# Mutating a nanobody against a Flavobacteriaceae glyoxalase

Our target was a glyoxalase from Flavobacteriaceae, or possibly one domain of it.

Target sequence: MTLRDTLLNKMRSSVETKFLKVKSLSFEQSFENLILRPIIKVQTPLLVEAYKKYVDAHKGVFYHLRPEKKSIYIENSIKKDQKFRNFLKGIIIGMFTLEEYELYKKNSSSLNKRMMNLVYKRLSDNLQLFEFREVENTKSKP

Starting nanobody, numbered sequentially rather than by an antibody scheme: QVQLVESGGGLVQAGGSLRLSCAASGSIPYILLMGWYRQAPGKQRELVAAITIGGKILYADSVKGRFTLSRDNAKNTVYLQMNSLKPEDTAVYYCNVINNSQYWGQGTQVTVSS

Predicted complex (target, then binder):
Amino acid sequence: MTLRDTLLNKMRSSVETKFLKVKSLSFEQSFENLILRPIIKVQTPLLVEAYKKYVDAHKGVFYHLRPEKKSIYIENSIKKDQKFRNFLKGIIIGMFTLEEYELYKKNSSSLNKRMMNLVYKRLSDNLQLFEFREVENTKSKP
Amino acid sequence: QVQLVESGGGLVQAGGSLRLSCAASGSIPYILLMGWYRQAPGKQRELVAAITIGGKILYADSVKGRFTLSRDNAKNTVYLQMNSLKPEDTAVYYCNVINNSQYWGQGTQVTVSS
């Protein structure tokens, strides 16, 4: 095991075990819970900053949407913008150990779908992390 | 493609110890999860202990402090040392391995008499 992989494992020391109470999990479900979710949690600050940059490049329309519309906007930006989606995949995959990458390669299509859904949910469930933008616009009327 | 060989079950009095082993056959370079589940009659299968690809060991709350999972680095083999056994630990114990597929052993009976 390389030093890189050792440090990556240490960064993800917290793993939820609730999912192991389920009778049977597929490989994809297990990979999601053991690998994807911990990495997405660690990478959340970077994902938020990357999404702010994306939104700014699209005239900041996102900041003026109601919460349910913000979630739809996030979903559409991830599903419909292949270049941005590939960038987001890189943020997550770059945190894989080499052994994790070998497992990922064999199931990449299904795991990419799970990965992007989790990134979407993480951003949508944490809309408060975008509040700086809205508070900065205090000159905006109620 | 993966075959699991389990051993070490049996009958033991309460307070006793048993050691289960599970060897995964062949060359399996990447295992996401390997460990033990158990199922008592009329109950759902539940996690006992497992080791992840990152080396983290997970235990069910009911066995924490009494059971110890270890892995033989030279082989894809895990051991479950079960100490301070209780009648409630009576179950069929199944080895479970997850790589890009999922594999289960045939099970080994553990019976703890009072």
């Amino acid at each position: 095991m390389t030093l890189r992989d050792t440090l990556l494992n240490k960064m993800r020391s917290s793993v939820e075990t609730k999912f192991l109470k389920v009778k049977s999990l597929s490989f994809e479900q297990s990979f999601e819970n053991l690998i994807l979710r911990p990495i997405i949690k660690v990478q959340t600050p970077l994902l938020v900053e990357a999404y702010k940059k994306y939104v700014d490049a699209h005239k900041g329309v996102f900041y003026h949407l109601r919460p349910e519309k913000k979630s739809i906007y996030i979903e559409n930006s991830i599903k419909k913008d292949q270049k941005f989606r590939n960038f987001l995949k890189g943020i997550i995959i770059g945190m894989f150990t080499l052994e994790e990458y070998e497992l990922y390669k064999k199931n990449s299509s299904s795991l990419n779908k799970r990965m992007m859904n989790l990134v979407y949910k993480r951003l949508s469930d944490n809309l408060q992390l975008f509040e700086f933008r809205e508070v900065e616009n205090t000159k905006s009327k109620p | 493609q993966v075959q699991l060989v389990e051993s070490g079950g049996g009958l033991v009095q309460a307070g006793g110890s048993l050691r289960l082993s599970c060897a995964a056959s062949g060359s399996i370079p990447y295992i996401l999860l390997m460990g033990w589940y158990r199922q008592a009659p009329g109950k759902q299968r539940e996690l006992v202990a497992a080791i992840t690809i990152g080396g983290k060991i997970l235990y069910a709350d009911s066995v924490k402090g009494r059971f110890t999972l270890s892995r033989d680095n030279a082989k894809n083999t895990v051991y479950l040392q079960m100490n301070s056994l209780k009648p409630e630990d009576t179950a069929v114990y199944y080895c479970n391995v997850i790589n890009n597929s999922q594999y289960w052993g045939q099970g080994t009976q553990v019976t703890v008499s009072s």

Everything said here about structures and binding comes from computational prediction, not from measurement.

## 1. I53L

We began in the binder's CDR2 with I53L, and predicted affinity decreased. Leucine lay against the target's E99 and E100 just as isoleucine had, while binder Q102 lost its hydrogen bond to target S24. Side-chain shape may have mattered, but the local contacts did not explain the drop. The starting design remained our reference, the best design so far.

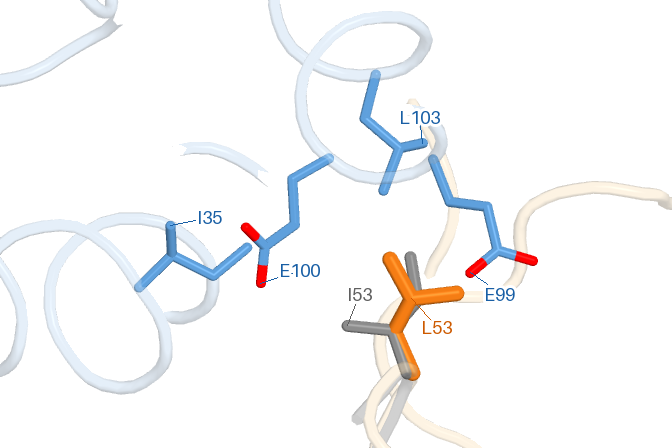
I53L is shown near target I35, E99, E100 and L103, with the old side chain gray, the new one orange and target residues blue. In every panel, a dashed line is a polar contact in that particular model; the text counts only contacts that most of the models share.

## 2. L32P + G54K

L32P + G54K gave a far poorer predicted binder, which could not be placed reliably on the target. In CDR1, L32 had nestled among the target's helical residues F27, S30, F31, L34, I35 and L103. In CDR2, G54 had only grazed target N9. Proline may have spoiled that hydrophobic fit, or lysine may have lacked room; we could not tell which.

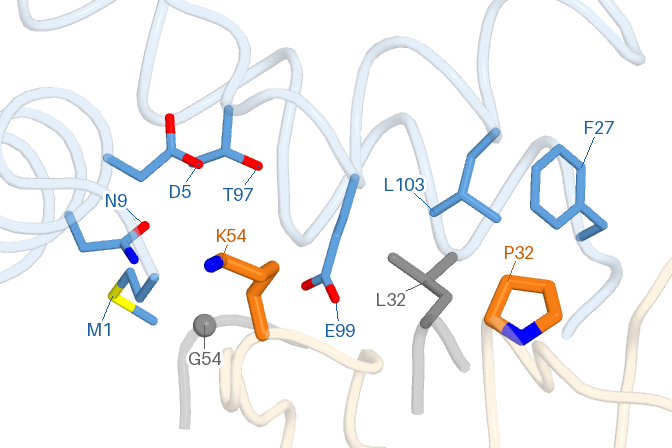
L32P + G54K is shown with target residues including N9, F27, E99 and L103.

## 3. L33F + N100L

The pair L33F + N100L was inferior by the score. In CDR1, F33 kept leucine's contact with target L34 and also reached L20. In CDR3, L100 still touched target F27 and K106, but asparagine's hydrogen bonds to N107 and the L103 backbone were gone. That loss, or the ring's bulk, may have outweighed the gains, which included a hydrogen bond from binder Y37 to the target's L20 backbone.

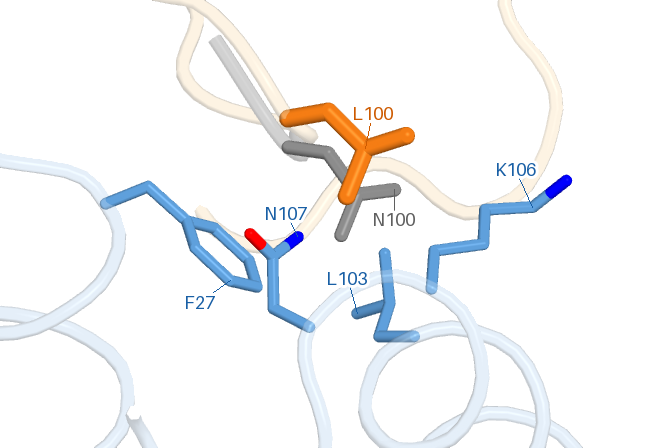
N100L is shown with target F27, L103, K106 and N107.

## 4. N99F

With N99F in CDR3, predicted affinity increased. Notice that neither side chain did more than brush target F27 and L103. The gains lay elsewhere: the binder's framework Y37 hydrogen-bonded to the target's L20 backbone and settled against V22 and L25. Meanwhile, binder L58 lost target T17, and binder N100 lost target K106 and its bond to the L103 backbone.

Phenylalanine therefore probably acted indirectly, perhaps by reseating the binder against the hydrophobic loop residues. This design became the reference.

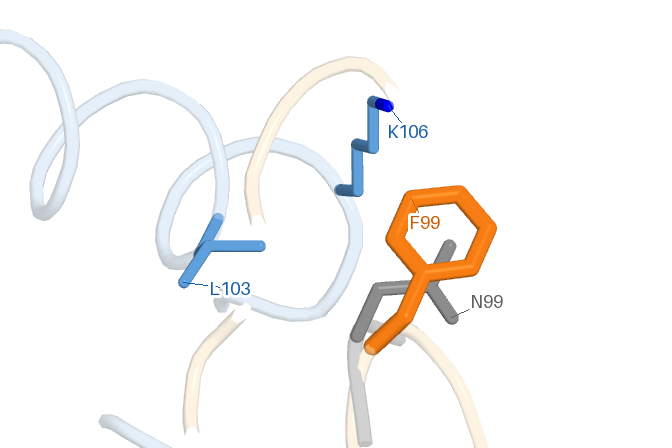
N99F is shown with target L103 and K106.

## 5. I28V + Q102A

I28V + Q102A produced a better predicted binder. Position 28, in CDR1, had no lasting contact with the target before or after. In CDR3, Q102 had rested against target L25, which alanine scarcely reached. Removing a flexible polar side chain beside a leucine might have helped, but the contacts offered no clear reason, and neither mutation could be credited alone. Both joined N99F in the new reference.

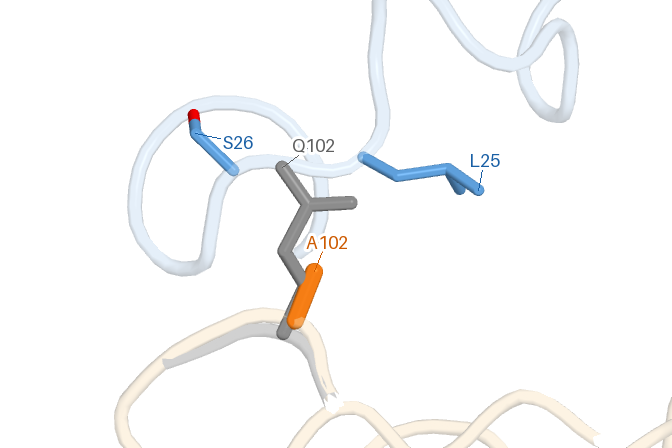
Q102A is shown with target L25 and S26.

## 6. L33D + G54Y

L33D + G54Y was predicted to be severely damaging, and no dependable binding arrangement emerged. Binder L33 had lain against target L20 and L34, greasy neighbours that would offer a carboxylate little in exchange for its water. Tyrosine also added a large ring where glycine had skimmed target N9. Either could have been responsible.

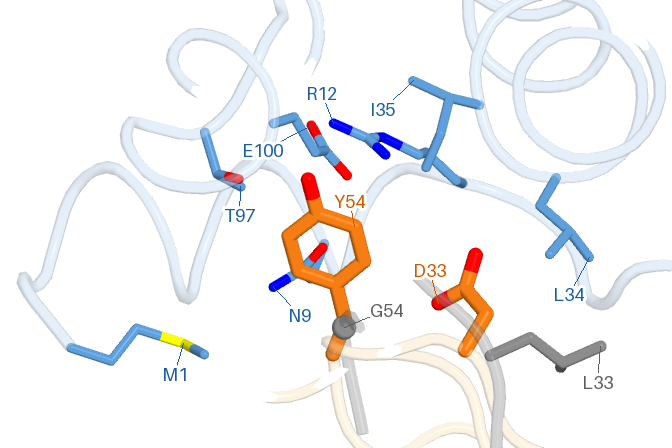
G54Y + L33D is laid onto the earlier design's pose, with target residues including N9, R12, L34 and I35.

## 7. I98Y

Predicted affinity fell sharply with I98Y. This CDR3 isoleucine had sat against target L25 and F27, and with tyrosine the position of the binder became uncertain. Because this was a single mutation, we could assign the loss to position 98. The site probably suited a compact aliphatic group better than a long ring with a polar tip.

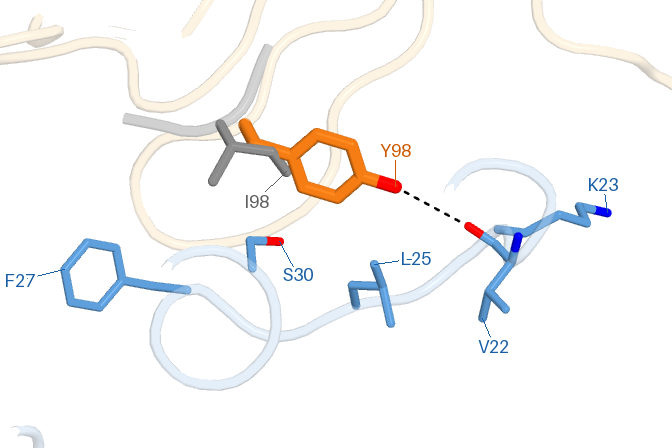
I98Y is shown with target V22, K23, L25, F27 and S30.

## 8. I98R

At the same position, I98R was far inferior by the score. Arginine traded the contacts with target L25 and F27 for a hydrogen bond to the K21 backbone, and the whole binder shifted. Binder G54 and K56 gained contacts with target N9, but binder L32 lost target F31 and L34, and binder Y30 lost target E99. The new polar contacts apparently could not repay the lost hydrophobic packing.

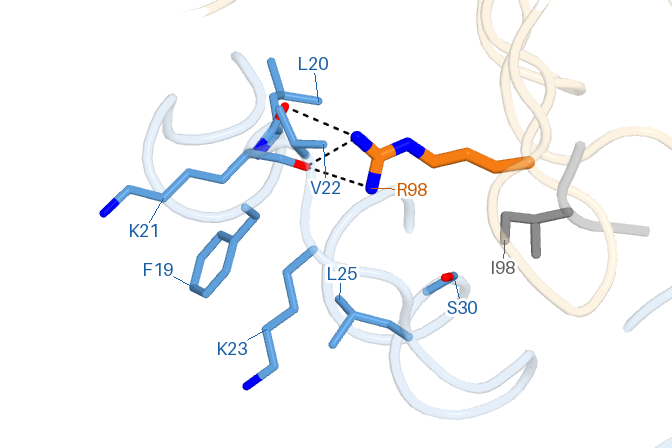
I98R is shown with target residues including L20, K21, V22 and L25.

## 9. F99N + A102Q

F99N + A102Q restored two starting residues, and predicted affinity decreased. Position 99 still made only glancing contact with target F27 and L103. Q102 regained hydrogen bonds to target S24 and the L25 backbone, as did binder N100 to the target's L103 backbone. However, binder Y37 moved to target S24 and gave up its packing with L20, V22 and L25. Together with step 4, this suggested that the packing of Y37 was worth more than those hydrogen bonds.

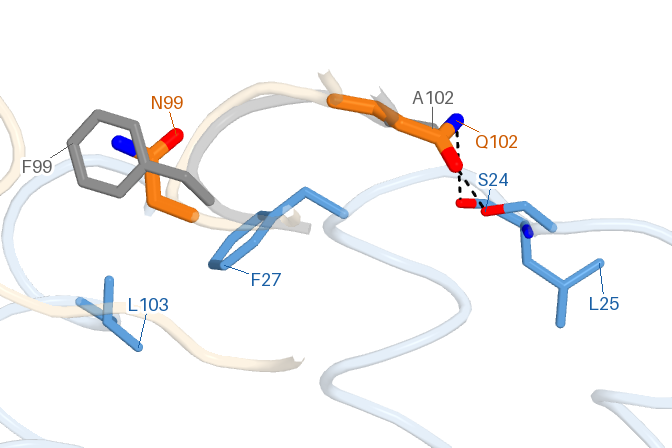
A102Q + F99N is shown with target S24, L25, F27 and L103.

## 10. L33Y

L33Y made a poorer predicted binder than the reference. Tyrosine touched target L20 and L34, as leucine had, but binder Y37 lost its packing with target L20, and binder L58 lost target V15. The larger ring may have kept its own contacts at its neighbours' expense.

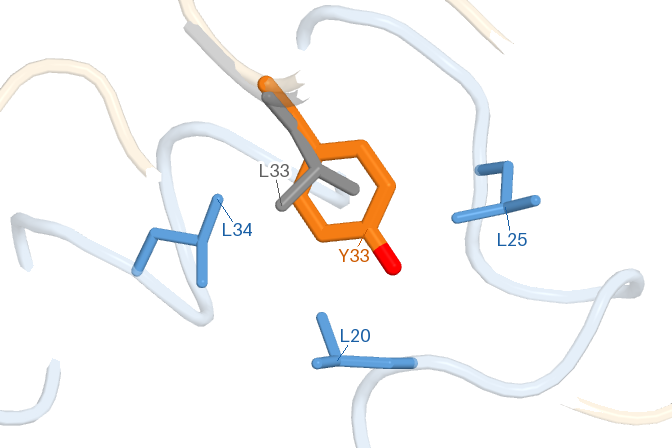
L33Y is shown with target L20, L25 and L34.

## 11. Y30D + G54T

Y30D + G54T was predicted to be damaging. In CDR1, Y30 had spread across target E99, E102 and L103. Aspartate kept only L103 and put a negative charge near E99, where repulsion seemed likely. T54 made firmer contact with target N9 than glycine had, but binder K56 lost its hydrogen bond to the N9 backbone, and binder L58 lost target V15. Both mutations thus had plausible costs.

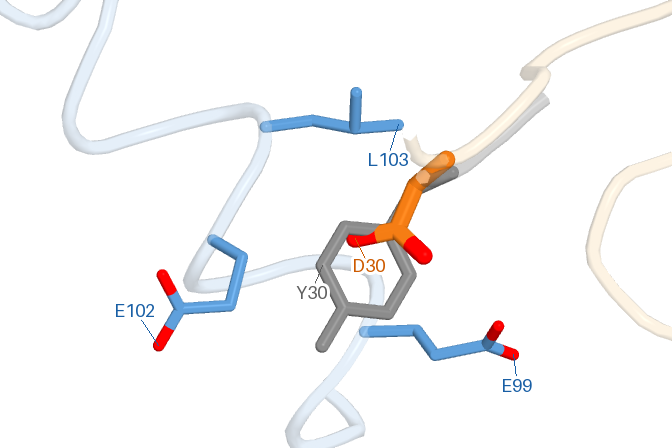
Y30D is shown with target E99, E102 and L103.

## 12. Y59R + I98S

For Y59R + I98S, predicted affinity decreased steeply, and the model found no trustworthy placement. Y59, in CDR2, had been only marginally in touch with target T17, whereas I98 had engaged target L25 and F27. Given steps 7 and 8, the small polar serine was the likelier cause, although arginine could have contributed.

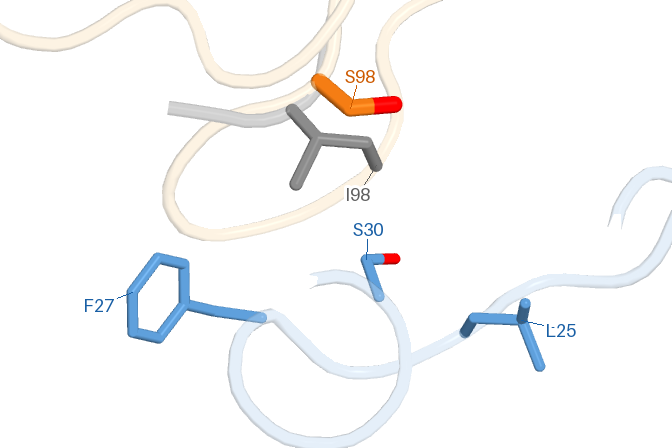
I98S is shown with target L25, F27 and S30.

## 13. Y30H

Y30H was predicted to be tolerated, scoring about level with the reference. Histidine preserved the contacts with target E99, E102 and L103 and added a hydrogen bond to E99. A ring without negative charge seemed sufficient beside these glutamates, and the extra bond brought no evident benefit. The reference kept its tyrosine.

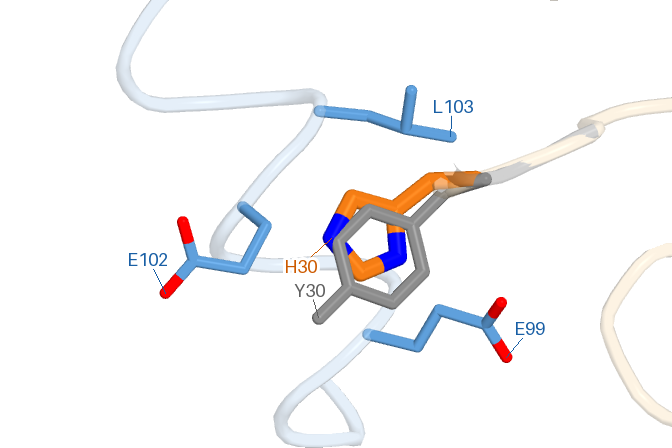
Y30H is shown with target E99, E102 and L103.

## 14. L33V + N96V

L33V + N96V left predicted affinity essentially unchanged. The shorter V33 held on to target L20 but no longer reached L34, and in CDR3, V96 lost asparagine's faint contact with target L25. Binder L58 gained target T17, while binder K56 lost its hydrogen bonds to the target's N9 and R12 backbone. Those bonds appeared dispensable, unless the changes offset one another. Neither mutation was carried forward.

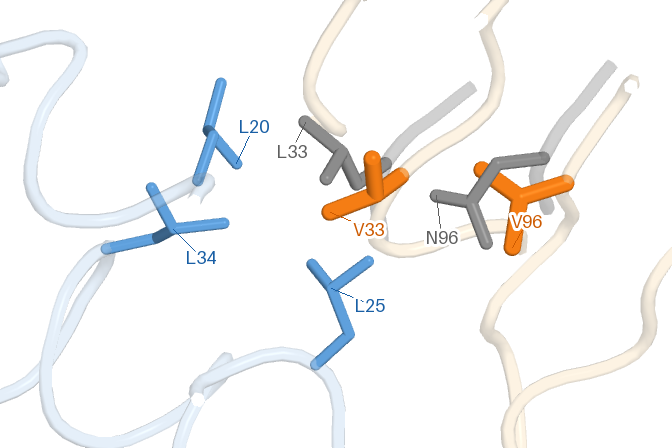
L33V + N96V is shown with target L20, L25 and L34.

## 15. L33F + I98L

L33F + I98L yielded a much poorer predicted binder. F33 kept target L20 but exchanged L34 for L25, while L98 kept target F27 but exchanged L25 for S26. The ring may have intruded on the space beside L25, or leucine's different branching may have fitted badly. Keeping both positions hydrophobic was evidently not enough.

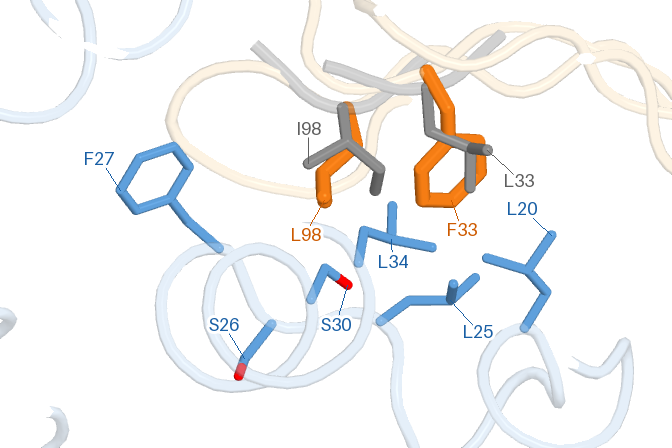
I98L + L33F is shown with target L20, L25, S26, F27, S30 and L34.

## 16. L32I + L58E

By the score, L32I + L58E was greatly inferior. I32 retained most of leucine's partners but missed target I35. In CDR2, L58 had covered target V15 and L20, whereas glutamate only skirted V15 and T17. Binder I98 gained target S30, but binder L47 lost target T17, and binder I53 lost target E99 and L103. A looser fit at 32 and a charge beside a hydrophobic patch could each have contributed.

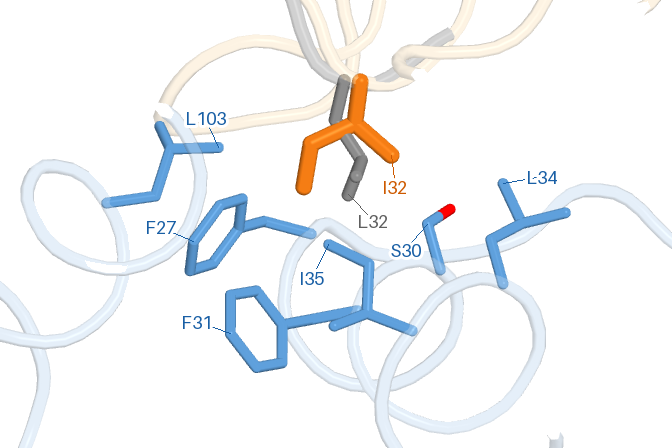
L32I is shown with target F27, S30, F31, L34, I35 and L103.

## The resulting design

The best design overall came from step 5 and carried I28V + N99F + Q102A. It was a better predicted binder than the start, with a confidently modelled interface.

Final sequence: QVQLVESGGGLVQAGGSLRLSCAASGSVPYILLMGWYRQAPGKQRELVAAITIGGKILYADSVKGRFTLSRDNAKNTVYLQMNSLKPEDTAVYYCNVIFNSAYWGQGTQVTVSS

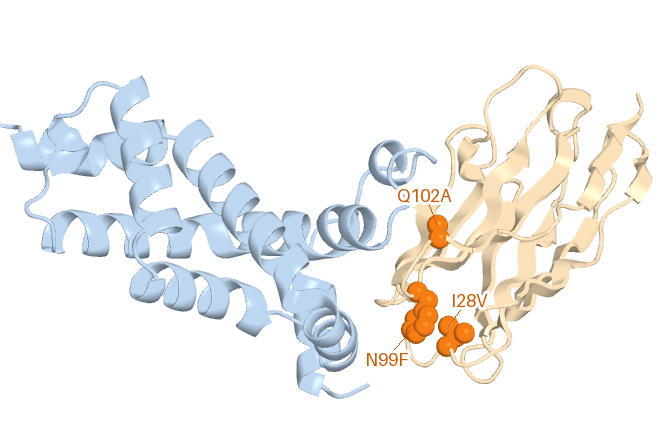
The whole final complex is shown with the target pale blue, the binder pale orange and the side chains that differ from the start as orange spheres.

## What this target wants from a binder

The predictions favored well-fitted aliphatic side chains on the target's hydrophobic surface. Binder L32 sat among target F27, F31, L34, I35 and L103, and binder I98 against target L25 and F27. Every variant that altered either position fared far worse, although only position 98 was tested alone. Binder position 33, facing target L20 and L34, suited leucine and perhaps valine, while L58 covered target V15 and L20.

The framework took part too, with Y37, R45, L47 and W104 lining the target's stretch from T17 to L25. The predictions favored F99, apparently for its effect on Y37 rather than for its own contacts. Near the target's glutamates, they favored tyrosine or histidine at binder position 30, and isoleucine over leucine at 53.

They argued against large or polar replacements at binder position 98 and aromatic rings at 33. On the weaker evidence of paired mutations, they also disfavored acidic residues at 30, 33 and 58, and replacing G54. Above all, the predictions favored preserving hydrophobic fit over trading it for hydrogen bonds.